Interviewer: How does a small helical protein grip a beta sheet where oily side chains lie among charged and polar ones? The target is an AtuA-like ferredoxin-fold domain-containing protein from Actinomycetota.

Its sequence is: MRKPLGTIAGARSGDKGGDANLGVWVRTPEQYEWLERTLTVEKLKELLPEAAEVTRYELKNLRALNFVLHGLLGEGVASSTRFDPQAKALGEWVRSREIDIPEALL

The starting minibinder is: NEKEDMKMIIDNMLDEIVFELIIAIIDPDEATKGEFKAIKKSLKILAKFIKENEDVLSEKDLKDFLEFVKHLTDVIDEVLEEMEEAENQ

A model of the two together, with the target as the first chain:
Amino acid sequence: MRKPLGTIAGARSGDKGGDANLGVWVRTPEQYEWLERTLTVEKLKELLPEAAEVTRYELKNLRALNFVLHGLLGEGVASSTRFDPQAKALGEWVRSREIDIPEALL
Amino acid sequence: NEKEDMKMIIDNMLDEIVFELIIAIIDPDEATKGEFKAIKKSLKILAKFIKENEDVLSEKDLKDFLEFVKHLTDVIDEVLEEMEEAENQ
Repeated sequence: MRKPLGTIAGARSGDKGGDANLGVWVRTPEQYEWLERTLTVEKLKELLPEAAEVTRYELKNLRALNFVLHGLLGEGVASSTRFDPQAKALGEWVRSREIDIPEALL
Repeated sequence: NEKEDMKMIIDNMLDEIVFELIIAIIDPDEATKGEFKAIKKSLKILAKFIKENEDVLSEKDLKDFLEFVKHLTDVIDEVLEEMEEAENQ
């Protein structure tokens, strides 16, 4: 079903120097198997076009993924001129994006 | 309604804790046992808050929240145990 990712997933984001961290997690092991399979780096770039260079970390024991968005903030928070210089809104943006979620996981 | 509002409050509190835990785990050279213990303390406070507000939660939400808090606590306990084992070697 086409639903916002945030229907089943939490997400938060923040700065790490010139990079940003974007954590995405779910509540059950079954949801995590779907999340890990579905939210690839390529899929993330579709949902978040600003994401150019991305590394994904799988934290299965937390039922979470963390994405490092390399260079998103340029030279760090102090020199950033972008809207949202600490990358605090990325999680809410990604949660708002629609994705096909299996009905059994809803 | 009151149940949806309480669910959203607890979801937000959990989301903050989960992200703190993610960051602490992915950066193990900077994470200390004290940080993990502080996160665990936050989970205990949240569990108490959930229980104190059980009358405003559905039976399903109450069960799901407490099970998830337990799960996160177990993850922290595993990390702390591994850190203790590393120190004793």

Designer: It has to cover the oily groups while leaving the polar ones partners, here using its first and third helices. All structures and outcomes we discuss are computed, not measured.

Interviewer: What comes of giving the binder isoleucine in place of Val18 and threonine in place of His71?

Designer: It scores level with the start, which remains the baseline. On helix 1, either residue 18 meets the target's Trp25. On helix 3, threonine loses histidine's hydrogen bonds to target Asn61 and Arg63, without evident net cost.

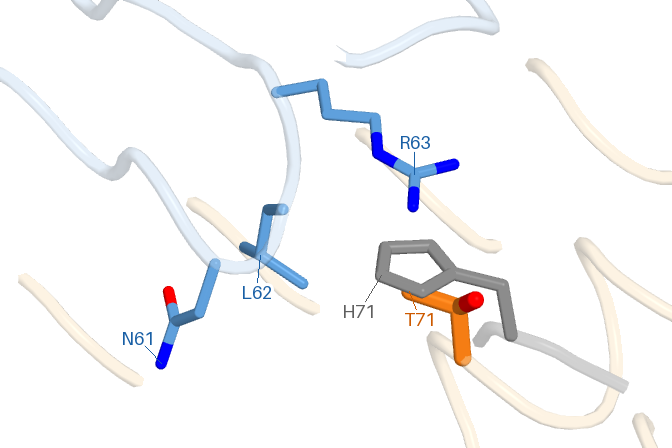
Threonine (orange) in place of His71 (gray), with target Asn61, Leu62 and Arg63 (blue). In every panel, a dashed line is a polar contact in that particular model; the text goes by what most predictions agree on, which may be fewer bonds.

Interviewer: And alanine in place of Asn12, with tyrosine in place of Phe68?

Designer: Again the prediction hardly moves. Helix 1 loses a backbone hydrogen bond to target Arg12, while on helix 3 either ring rests against target Arg27.

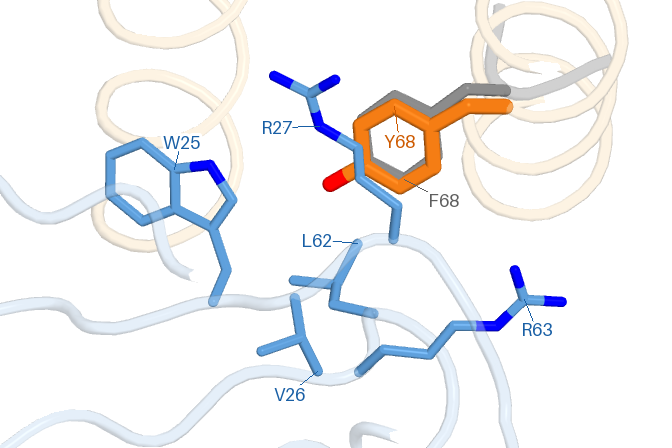
Tyrosine in place of Phe68, with target Trp25, Arg27 and Arg63.

Interviewer: Alanine in place of Val18, and tyrosine in place of Phe19?

Designer: That underperforms in silico. Tyr19 hydrogen-bonds to the target's Asn21 but loses phenylalanine's contacts with target Ser13 and Gly23. Ala18 still reaches target Trp25.

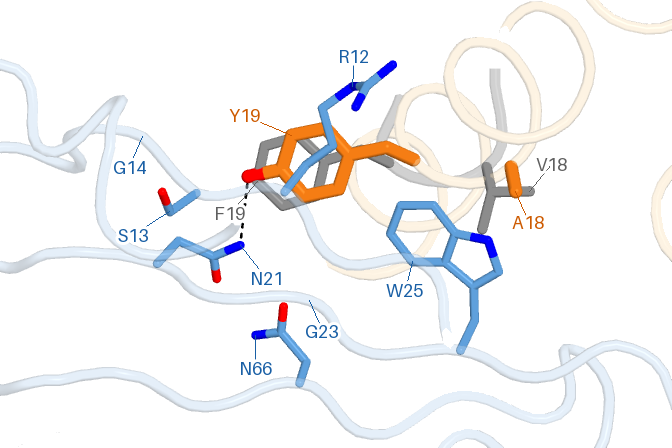
Tyrosine in place of Phe19 and alanine in place of Val18, with target Asn21 and Trp25.

Interviewer: What about tyrosine in place of both Phe19 and Phe68?

Designer: This design is predicted to bind more tightly, so both mutations enter the baseline. Tyr19 now bonds to target Asn21 while still covering target Arg12, Ser13, Gly23 and Trp25, and Tyr68 stays against target Arg27. Adding a polar bond while keeping the ring seated plausibly helps, though neither mutation is isolated.

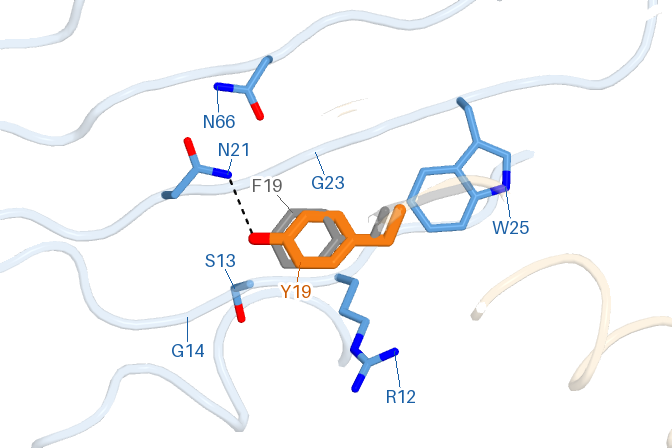
Tyrosine in place of Phe19, with target Arg12, Asn21 and Trp25.

Interviewer: Tyrosine in place of Asp15, and arginine in place of Ile22?

Designer: The pair scores far below the baseline. Asp15's hydrogen bond to target Trp25 and salt bridge to target Arg27 vanish, residue 22 leaves target Trp25 and Ala64, and the binder shifts. A charge probably suits that oily patch poorly.

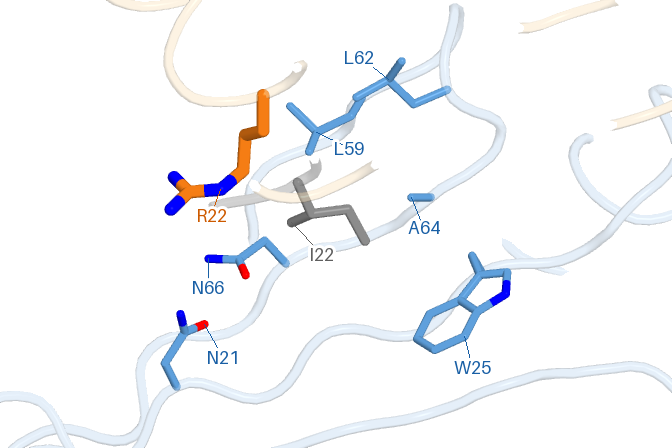
Arginine in place of Ile22, with target Trp25, Leu59 and Ala64.

Interviewer: Methionine in place of Val18, with tyrosine in place of Phe65?

Designer: Predicted binding is about unchanged. Methionine keeps target Trp25 and extends to target Leu62, while either ring at 65, on helix 3, only grazes target Arg27.

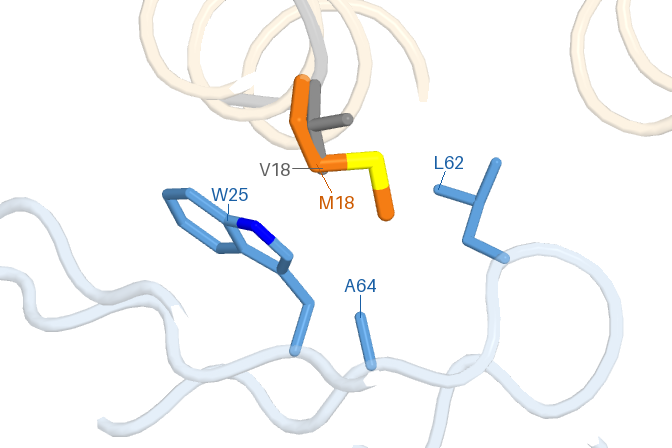
Methionine in place of Val18, with target Trp25 and Leu62.

Interviewer: And tyrosine in place of both Phe65 and Val75?

Designer: This trial roughly ties the baseline. Tyr65 settles against target Arg27, and Tyr75, also on helix 3, covers target Asn61 and Leu62 as valine does. The extra contact brings no apparent benefit.

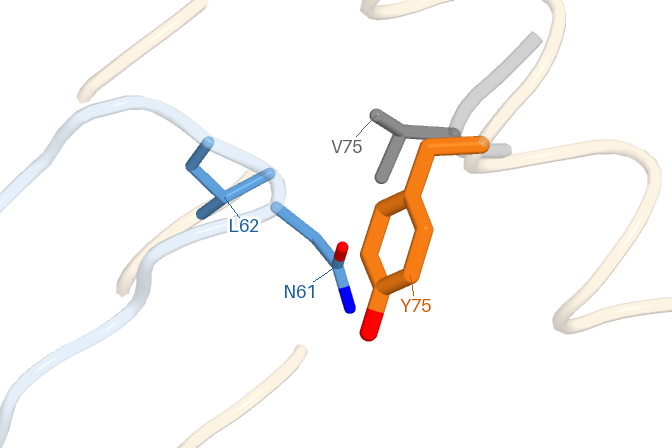
Tyrosine in place of Val75, with target Asn61 and Leu62.

Interviewer: Glutamate in place of Asp11, and threonine in place of Tyr19?

Designer: That is predicted to bind much more weakly. Glu11, on helix 1, preserves the salt bridge to target Arg27, but threonine touches only target Arg12, and the binder's Ile22 loses much of its packing. The missing ring is the likelier cause.

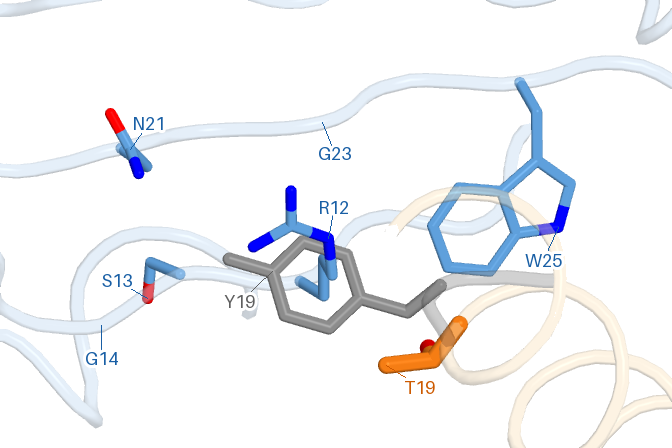
Threonine in place of Tyr19, with target Arg12, Asn21 and Trp25.

Interviewer: Valine in place of Ile23, with lysine in place of Glu54?

Designer: It scores about the same. Either residue 23 merely brushes target Asn21, and position 54, on helix 2, makes no lasting contact with the target.

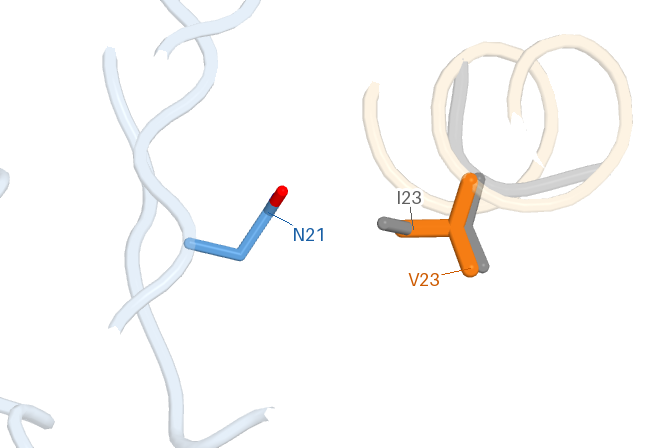
Valine in place of Ile23, with target Asn21.

Interviewer: How about serine in place of Tyr19 and valine in place of Tyr68?

Designer: The design underperforms in silico. Serine hydrogen-bonds to target Arg12 but gives up target Ser13, Asn21 and Gly23, suggesting it is too small for this surface. Valine still meets target Arg27.

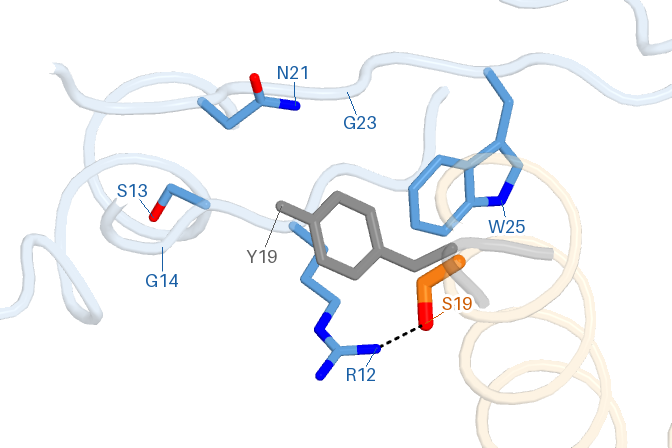
Serine in place of Tyr19, with target Arg12, Ser13 and Asn21.

Interviewer: Arginine in place of Tyr19, and histidine in place of Val75?

Designer: It scores far below the baseline. Arginine trades the ring's broad contact for a positive charge beside target Arg12, which presumably repels it. His75 keeps target Asn61 but loses Leu62.

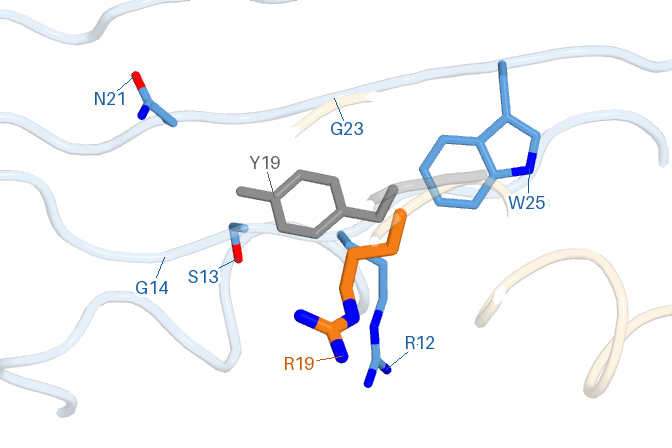
Arginine in place of Tyr19, with target Arg12 and Trp25.

Interviewer: Methionine in place of Ile26, with tryptophan in place of Tyr68?

Designer: This outperforms the baseline in silico, and both mutations carry forward. On helix 1, flexible Met26 retains target Leu59 and Asn66 and adds Tyr57. Trp68 offers target Arg27 a broader ring, and the binder's Tyr19 gains a hydrogen bond to the backbone of target Gly14. Either mutation, or both, could be responsible.

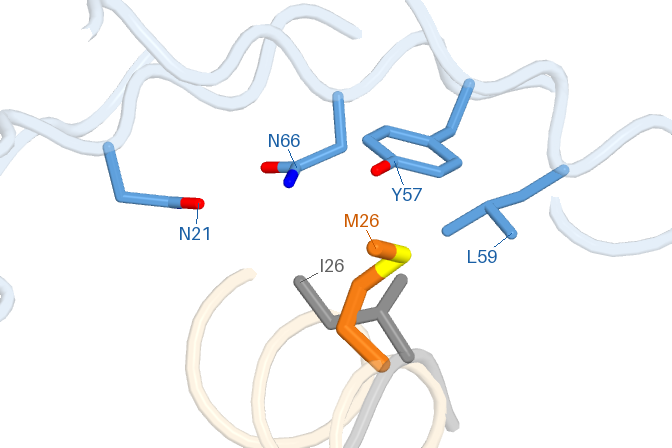
Methionine in place of Ile26, with target Tyr57, Leu59 and Asn66.

Interviewer: Tryptophan in place of both Leu14 and Val18?

Designer: That is predicted to bind far more weakly. Trp18 adds target Leu62, but Trp14 loses leucine's faint touch on target Arg27. The binder's Asp15 loses its bonds to target Trp25 and Arg27, and its Tyr19 the bond to target Asn21. The bulk may unseat helix 1.

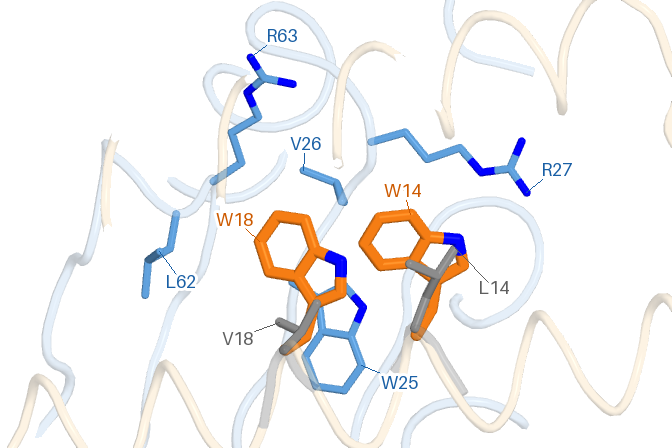
Tryptophan in place of Leu14 and Val18, with target Trp25, Arg27 and Leu62.

Interviewer: Proline in place of Leu72, and leucine in place of Val75?

Designer: The pair scores below the baseline. Contacts at both positions look much the same, but the binder's His71 loses its hydrogen bond to target Arg63. Proline may distort helix 3.

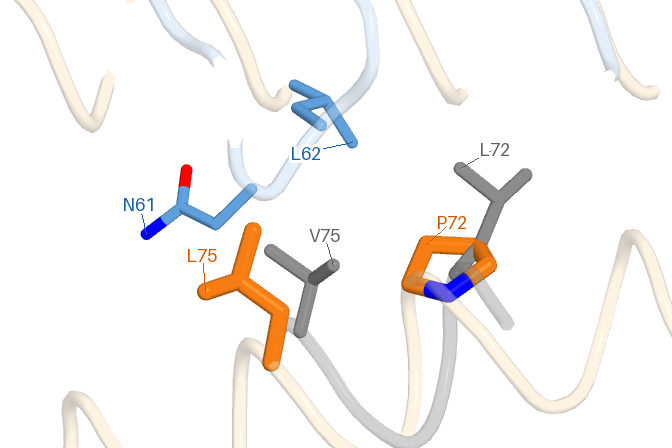
Leucine in place of Val75 and proline in place of Leu72, with target Asn61 and Leu62.

Interviewer: Glutamate in place of Asp15, with arginine in place of Met26?

Designer: Weaker binding is predicted. Glu15 loses aspartate's bonds to target Trp25 and Arg27 and approaches target Glu92. Arg26 hydrogen-bonds to target Asn21 and Asn66, but leaves target Leu59 and nears target Lys16. Like charges may repel at both sites.

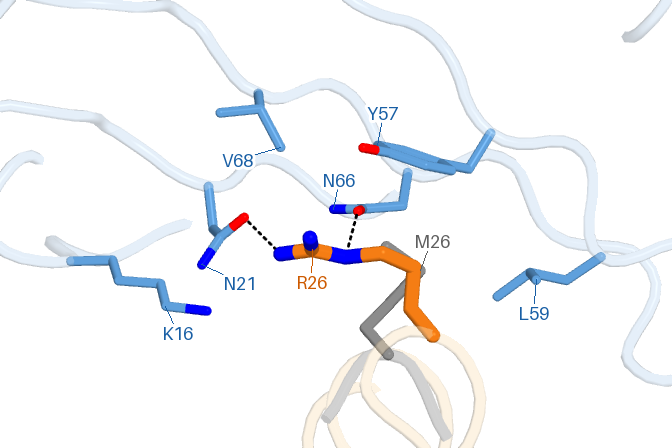
Arginine in place of Met26, with target Lys16, Asn21 and Asn66.

Interviewer: Alanine in place of Val18, and histidine in place of Glu78?

Designer: It scores on a par with the baseline, which stands. Alanine still touches target Trp25, while His78, on helix 3, gives up a hydrogen bond to target Asn61.

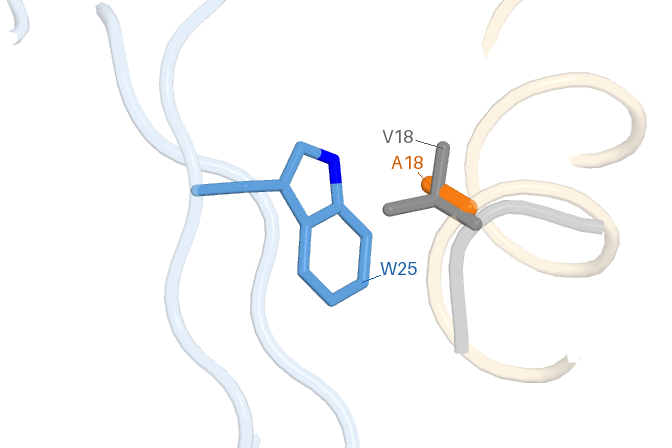
Alanine in place of Val18, with target Trp25.

Interviewer: Which design comes out best?

Designer: The one carrying Tyr19, Met26 and Trp68, which scores above the start and has a confidently predicted interface.

Its sequence is: NEKEDMKMIIDNMLDEIVYELIIAIMDPDEATKGEFKAIKKSLKILAKFIKENEDVLSEKDLKDFLEWVKHLTDVIDEVLEEMEEAENQ

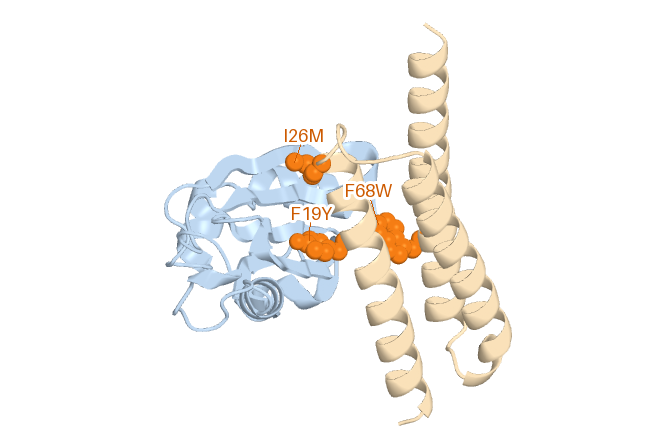
The final complex, with the target pale blue, the binder pale orange and its changed side chains as orange spheres.

Interviewer: So what does this target want from a binder?

Designer: On helix 1, the predictions favor an aromatic ring at 19, such as a tyrosine that spans target Arg12 and Trp25 and bonds to target Asn21. They favor an acid at 11 and aspartate at 15 facing target Arg27, with hydrophobic Ile22 and Met26 around target Leu59. On helix 3, they favor a broad ring at 68 against target Arg27, and a residue at 75 that covers target Leu62.

Position 18 tolerates small or medium hydrophobic side chains, depending on its neighbors. The mutations come in pairs, so blame is uncertain, but the predictions argue against small polar residues at 19, arginine at 19, 22 or 26, replacing Asp15, paired tryptophans at 14 and 18, and proline within helix 3.